Biochemist: What surface does this minibinder cover on its target, a bacterial VapC family toxin from a type II toxin-antitoxin system?

The target is: MNRFVLDCSLTMSWCFEDEKSPEGDSVLDGLIQEEREGIVPSLWRLEVVNVLNVAERRGRISTARSLLFLDFLVELPIIVDETPQDFKDILLLSKTYNLSAYDAAYLDLAARSQIPLATLDKKLKVAANDASVPLVNF

The 70-residue starting binder is: MSLRERYKAEVRRFLRRLRRKGVSSGSSAFRIAEKILAFFSQSPDVISDDDLRYGLAFLEDNLGFYARRL

Predicted complex (target, then binder):
Amino acid sequence: MNRFVLDCSLTMSWCFEDEKSPEGDSVLDGLIQEEREGIVPSLWRLEVVNVLNVAERRGRISTARSLLFLDFLVELPIIVDETPQDFKDILLLSKTYNLSAYDAAYLDLAARSQIPLATLDKKLKVAANDASVPLVNF
Amino acid sequence: MSLRERYKAEVRRFLRRLRRKGVSSGSSAFRIAEKILAFFSQSPDVISDDDLRYGLAFLEDNLGFYARRL
């Protein structure tokens, strides 16, 4: 089973037509075929909900569509890693690589788990390369 | 045939194809298709025609690649 850390930017590319990408589609195909397993920190759920809340306030998506998207995510092989992350480690990664705490949490999980990271966020991609954390190949 | 009934028929056809190919009812693809069917089955008071169009686009965009490989 090929495991990878999945971030919110890539997750949400499946929700909005104007954010579709070949990278996001490739990751989704591997999850749907159950050839890959996505690993996420617990904050991922809150980030997903927050993106949906912001999108709803801006009229970009309806509540019905948000709920459909969440139902879709629940059926994918995405596992929440419940292991507490050391917030001193998160702070140091965020300072070292100029990341938000949220992005640093994804980098930290991928580094400690020794599995690749899947993201569409350019800063997080640069940080992963600088930290010698592999990115998922597309 | 109404928009709603046409879209439900599309999902049912996809589910039949999964069954013919031996795809487990517990698989991600099968369970997602069932949830899309349930979404299309909701009352017009809850989901609009635009929500229905979103749901079909969602199916095509996110499961279409998988469907073409069957």
């Amino acid at each position: 089973m090929n495991r990878f850390v999945l971030d919110c930017s890539l997750t949400m590319s499946w929700c909005f037509e104007d954010e579709k990408s070949p990278e996001g589609d490739s990751v989704l195909d591997g999850l749907i075929q159950e050839e890959r397993e996505g690993i996420v920190p617990s904050l991922w759920r809150l980030e997903v909900v927050n993106v949906l809340n912001v999108a709803e306030r801006r009229g970009r998506i309806s509540t019905a569509r948000s709920l459909l998207f969440l139902d879709f995510l629940v059926e994918l092989p995405i596992i929440v890693d419940e292991t507490p992350q050391d917030f001193k480690d998160i702070l140091l990664l965020s300072k070292t690589y100029n990341l938000s705490a949220y992005d640093a949490a994804y980098l930290d999980l991928a580094a400690r788990s020794q599995i690749p990271l899947a993201t569409l966020d350019k800063k997080l991609k640069v940080a992963a390369n600088d930290a010698s954390v592999p990115l998922v190949n597309f | 045939m109404s928009l709603r009934e046409r879209y439900k028929a599309e999902v049912r056809r996809f589910l039949r194809r999964l069954r013919r190919k031996g795809v487990s009812s517990g698989s991600s693809a099968f369970r997602i298709a069932e949830k899309i069917l349930a979404f299309f089955s909701q009352s017009p008071d809850v989901i609009s025609d635009d929500d229905l169009r979103y749901g079909l686009a969602f199916l095509e965009d996110n499961l279409g690649f998988y469907a073409r490989r069957l």

Structural biologist: It covers a mostly helical, hydrophobic patch with charged edges, using its second and third helices. Every structure and effect here is predicted, and none comes from a binding measurement.

Biochemist: Each round changes the parent, the best binder so far. What do S27P, F39I and Y66W do together?

Structural biologist: Loop residue S27 grazes target E34, F39 in helix 2 rests on target A64 and L68, and Y66 in helix 3 on target I32 and Q33. The combination is predicted to be severely damaging. No reliable binding arrangement emerges, so contacts cannot assign blame.

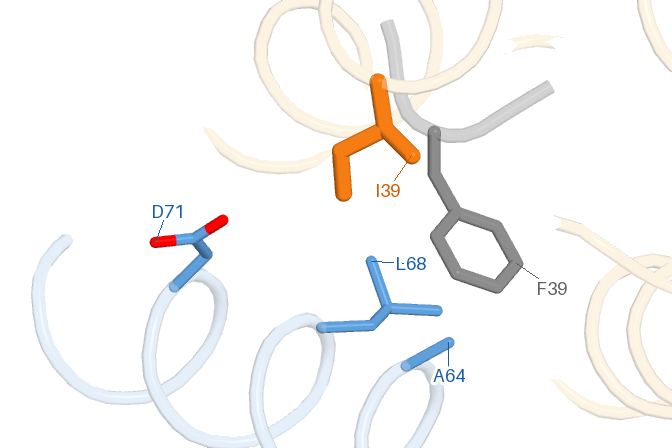
F39I overlaid on the parent's pose near target A64, L68 and D71, with the old side chain gray, the new orange and target residues blue. In every panel, a dashed line is a polar contact in that particular model; the text counts only contacts that most of the models share.

Biochemist: And S27P alone?

Structural biologist: Serine only brushes target E34, yet the variant is a far poorer predicted binder, again without a dependable pose. Proline may restrict the loop leading into helix 2.

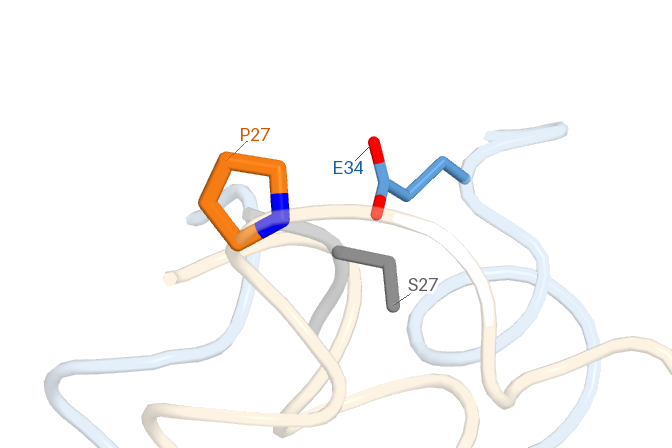
S27P overlaid on the parent's pose, beside target E34.

Biochemist: What about R69A, in helix 3?

Structural biologist: R69 forms a salt bridge with target D29. Its replacement is predicted to be damaging. Alanine keeps no lasting contact, and binder D61 leaves target K20. The bridge probably helps secure this parent's helix end.

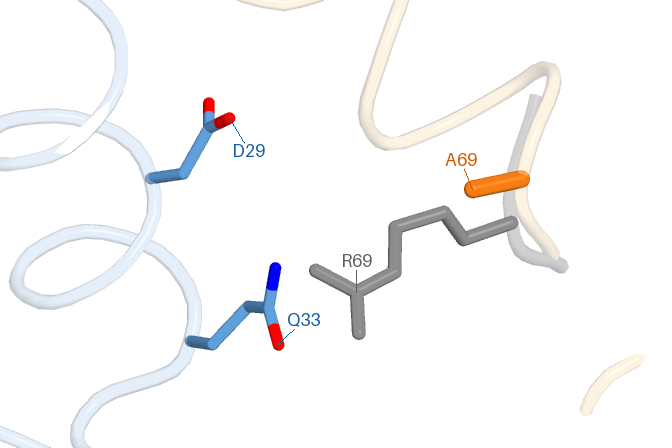
R69A with target D29 and Q33.

Biochemist: How does A29K fare?

Structural biologist: A29, in helix 2, just reaches target I32. Lysine gives a poorer predicted binder. It lies against that isoleucine, but binder D61 loses target K20, and binder N62 loses its hydrogen bond to target W14's backbone. Its bulk may displace helix 3.

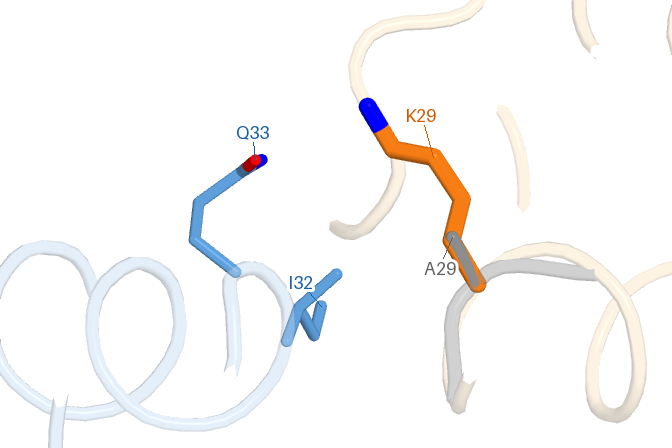
A29K with target I32 and Q33.

Biochemist: And Y66W by itself?

Structural biologist: Y66 sits against target I32 and Q33. The change is predicted to be damaging. Tryptophan keeps both partners, so the contacts leave this unexplained.

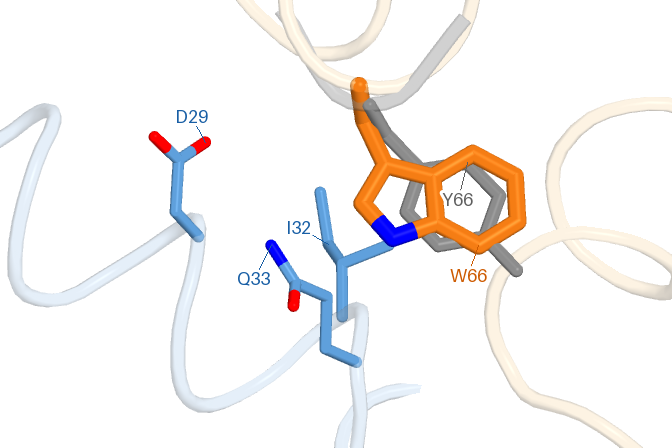
Y66W with target D29, I32 and Q33.

Biochemist: What does I36F do?

Structural biologist: I36, in helix 2, hardly reaches target L68. The change is predicted to be advantageous and enters the parent. Phenylalanine settles against that leucine, probably filling hydrophobic space, although binder N62 loses contact with target F72.

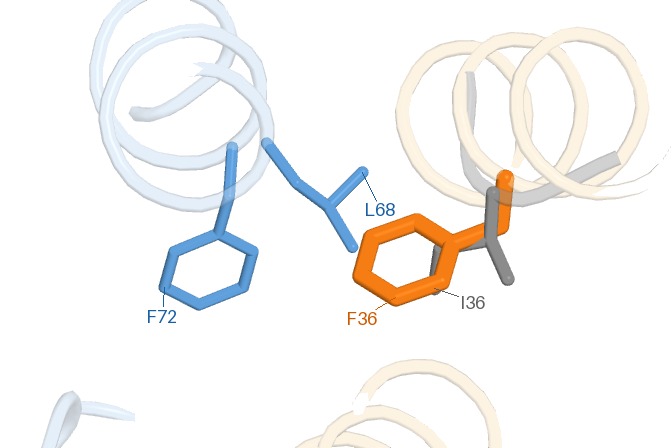
I36F with target L68 and F72.

Biochemist: What about R31N, D51T and N62Y together?

Structural biologist: R31, in helix 2, pairs with target E75. In helix 3, D51 bridges to target R65 and hydrogen-bonds to target S62, while N62 meets target W14's backbone and L28. The result is a much poorer predicted binder, with no trustworthy pose. Removing salt bridges could contribute, but no change is isolated.

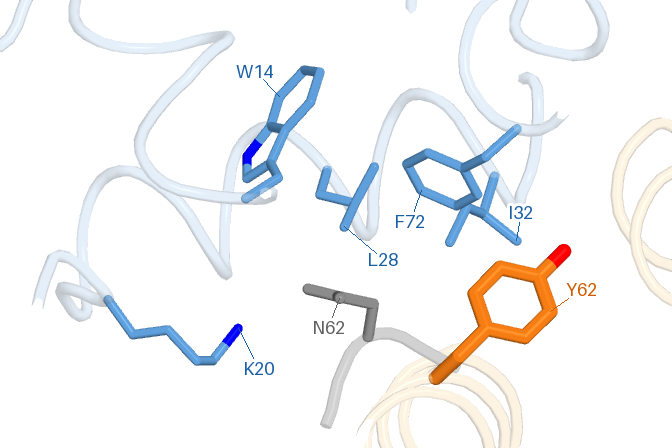
N62Y overlaid on the parent's pose, near target W14, K20 and L28.

Biochemist: And G26T?

Structural biologist: This loop glycine has no persistent target contact. Threonine makes a better predicted binder and is carried forward. It has no persistent contact either, so any explanation is indirect; perhaps it steadies a flexible loop.

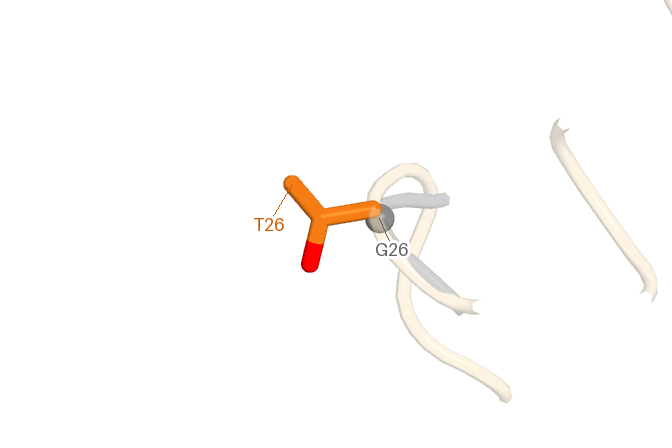
G26T, with no target residue near enough to draw.

Biochemist: How about S27P, Y54F and N62R?

Structural biologist: S27 skims target E34. Y54, in helix 3, lies on target R65 and L68 and hydrogen-bonds to target C15's backbone. N62 hydrogen-bonds to target W14 and K20 and touches L28. The set is predicted to be highly damaging.

Proline presses on target E34, and phenylalanine lacks the hydroxyl for target C15. Arginine reaches the target's S13 and W14 backbones and D25, but sits near its positive K20, which now bridges to binder D61. Given its earlier effect, proline is a likely contributor.

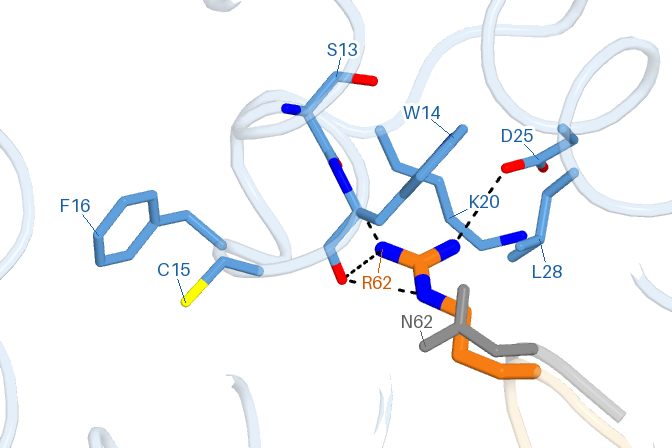
N62R with target S13, W14, K20 and D25.

Biochemist: What does N62R do alone?

Structural biologist: Asparagine contacts target W14, K20 and L28. Arginine yields a poorer predicted binder. It keeps the backbone bond and lies against target W14, L28 and F72, but trades the K20 hydrogen bond for a like-charge encounter, plausibly the cost.

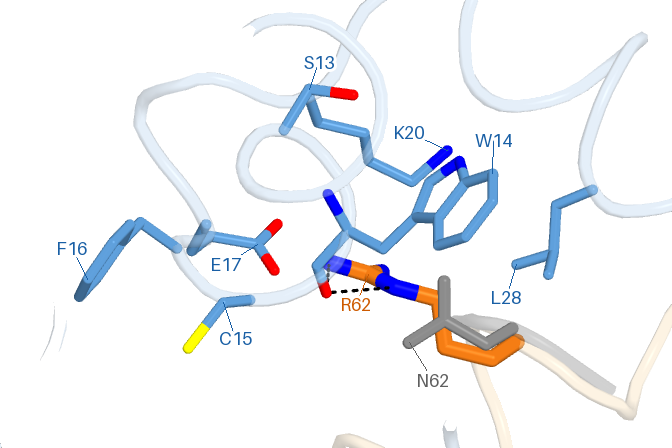
N62R with target W14, K20 and L28.

Biochemist: And S27P alone in this parent?

Structural biologist: Serine still only grazes target E34. Proline is again predicted to be severely damaging. It contacts that glutamate more fully, so I suspect the trouble lies in its rigid backbone or missing amide hydrogen.

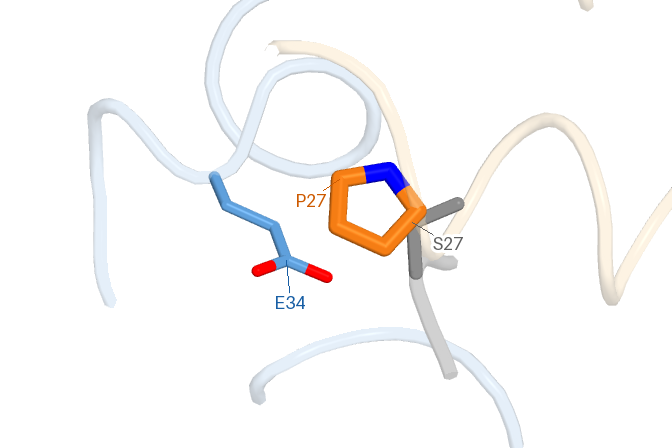
S27P beside target E34.

Biochemist: What happens with R31K, Y54T and R69T?

Structural biologist: R31 bridges to target E75, Y54 contacts target C15, R65 and L68, and R69 now hydrogen-bonds to target Q33. This is a far poorer predicted binder.

Binder K31 touches target E75 without bridging, and binder T69 disengages. Binder T54 hydrogen-bonds to target R65, which gains binder F39 but loses its bridge to binder D51. Lost ring packing and charge pairing may both matter.

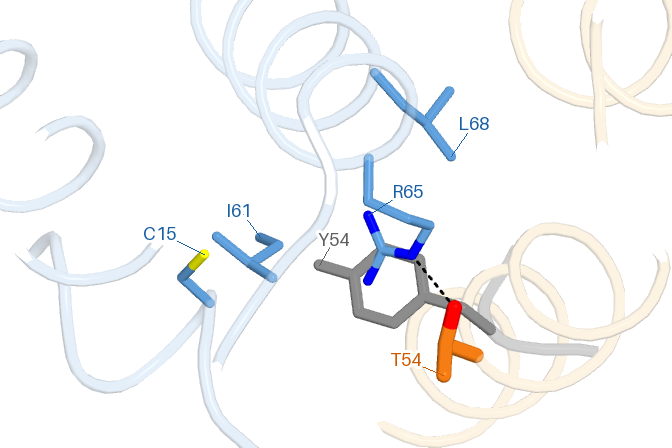
Y54T with target C15, R65 and L68.

Biochemist: And Y66L?

Structural biologist: The tyrosine covers target I32 and Q33. Leucine is predicted to be damaging. It scarcely reaches either; since tryptophan also falls short, the site seems to suit tyrosine's particular shape.

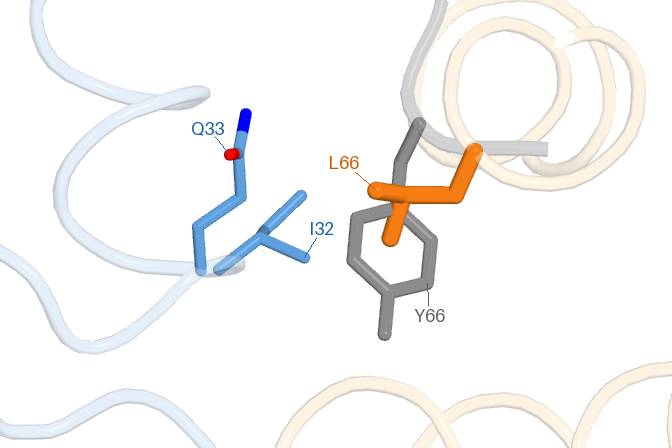
Y66L with target I32 and Q33.

Biochemist: What about Y7E, D50E and N62R?

Structural biologist: Y7, in helix 1, has no stable target contact, D50 in helix 3 brushes target R65, and N62 meets target W14, K20 and L28. Together they give a much poorer predicted binder.

Neither glutamate alters its position's contacts. Arginine adds target F72 and a bridge to target D25, but remains near target K20, while binder D51 gains target A64. The drop exceeds that of N62R alone, suggesting a cost from the other changes, perhaps within the binder's fold.

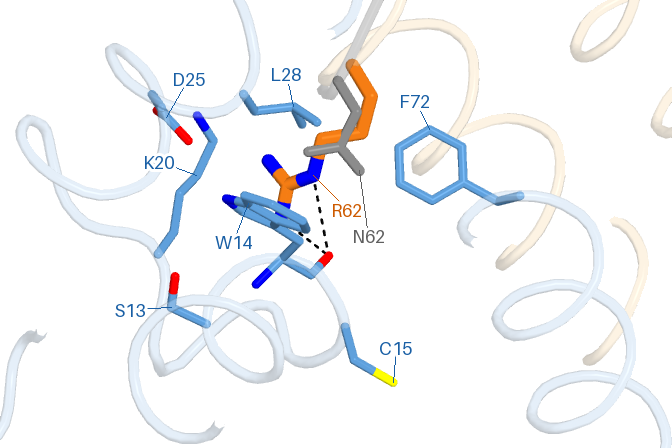
N62R with target W14, K20, D25 and F72.

Biochemist: How does S28L fare?

Structural biologist: S28, at the start of helix 2, hydrogen-bonds to target E34 and the backbone of target E75. Leucine is predicted to be strongly damaging. It touches target I32, E34, E75 and L76 but makes none of those bonds. Binder K35 also loses its bridge to target D71, and binder N62 its bond to target W14. Bulk apparently cannot replace a small polar anchor.

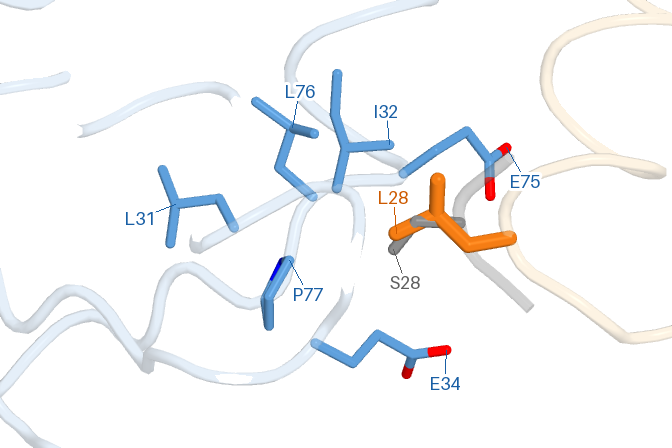
S28L with target I32, E34, E75 and L76.

Biochemist: And K35R, Y54W and R69S together?

Structural biologist: K35, in helix 2, bridges to target D71 and E75. Y54 contacts target C15, R65 and L68, and R69 bonds to target Q33. The combination is predicted to be advantageous and becomes the parent.

Arginine keeps both bridges, tryptophan keeps the packing without the C15 bond, and serine disengages. Binder F39, F40 and I47 gain target L67, L68 and A64, respectively, though binder S28 loses packing against target E34 and binder N62 its bond to target W14. Broader hydrophobic contact may explain the gain, but no single change can take credit.

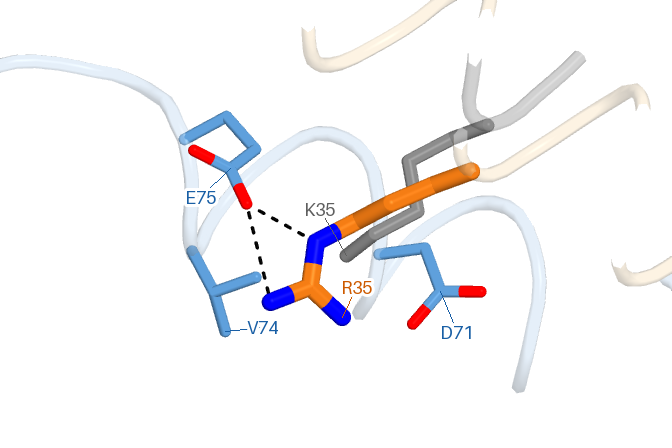
K35R with target D71, V74 and E75.

Biochemist: What does S28T do?

Structural biologist: Serine hydrogen-bonds to target E34 and E75's backbone. Threonine makes a poorer predicted binder. It bonds to target E34 and touches I32 and L76, but loses the E75 bond. Binder I47 and D51 also lose packing against target A64 and R65. Even an added methyl seems to crowd this site.

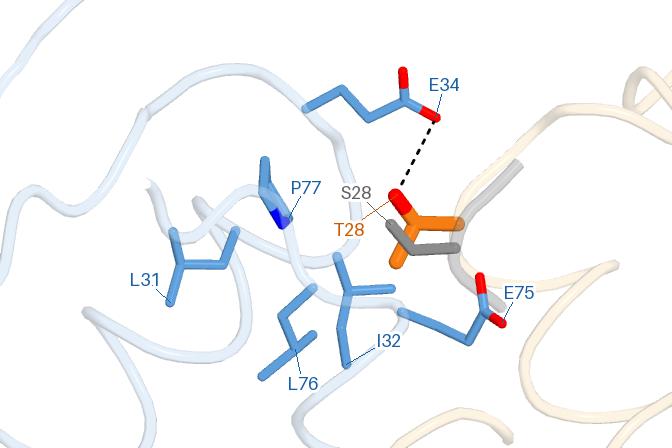
S28T with target I32, E34, E75 and L76.

Biochemist: And R31D?

Structural biologist: R31 forms a salt bridge with target E75. Reversing its charge is predicted to be severely damaging. Aspartate sits against that glutamate, while binder F36, F39 and F40 lose target F72, L67 and L68, respectively. Repulsion probably shifts helix 2.

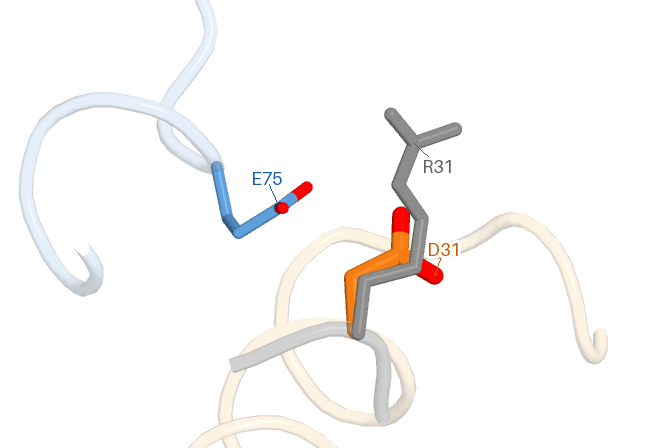
R31D beside target E75.

Biochemist: What about Y7E, R35K and W54F?

Structural biologist: Y7 has no regular target partner, R35 bridges to target D71 and E75, and W54 rests on target R65 and L68. The variant is a far poorer predicted binder.

Those positions keep their contacts, and binder S28 regains packing against target E34, but the contacts recently gained by binder F39, F40 and I47 disappear. Arginine or tryptophan may support that packing, or Y7E may disturb the fold; these remain unseparated.

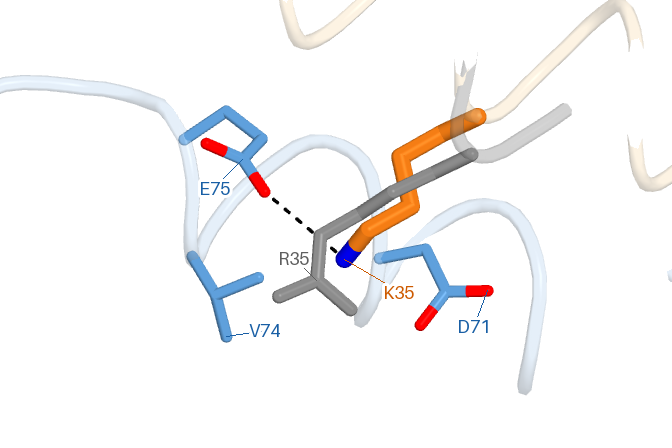
R35K with target D71, V74 and E75.

Biochemist: Which design is best overall?

Structural biologist: The one carrying G26T, K35R, I36F, Y54W and R69S, a far better predicted binder than the start, with a confidently modelled interface.

Its sequence is: MSLRERYKAEVRRFLRRLRRKGVSSTSSAFRIAERFLAFFSQSPDVISDDDLRWGLAFLEDNLGFYARSL

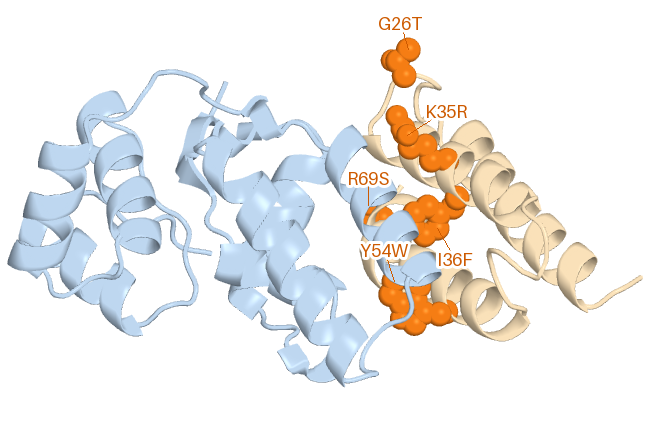
The final complex, with the target pale blue, the binder pale orange and side chains differing from the start as orange spheres.

Biochemist: So what does this target want from a binder?

Structural biologist: The predictions favor a hydrophobic, largely aromatic centre: binder I32, F36, F39, F40, W54 and F58 over the target helix bearing L68 and F72. Of these, only F36 shows its benefit in isolation. Around that centre they favor complementary charges, with binder R31 and R35 facing target E75 and D71, and binder D51 facing target R65. They also prefer the binder's small, hydrogen-bonding S28, neutral N62, aromatic Y66 and loop T26.

On the binder, they argue against proline at 27, extra bulk at 28, lysine at 29, negative charge at 31, arginine at 62, and leucine or tryptophan at 66. Added contacts appear to help little when they cost a well-placed hydrogen bond or bring like charges together.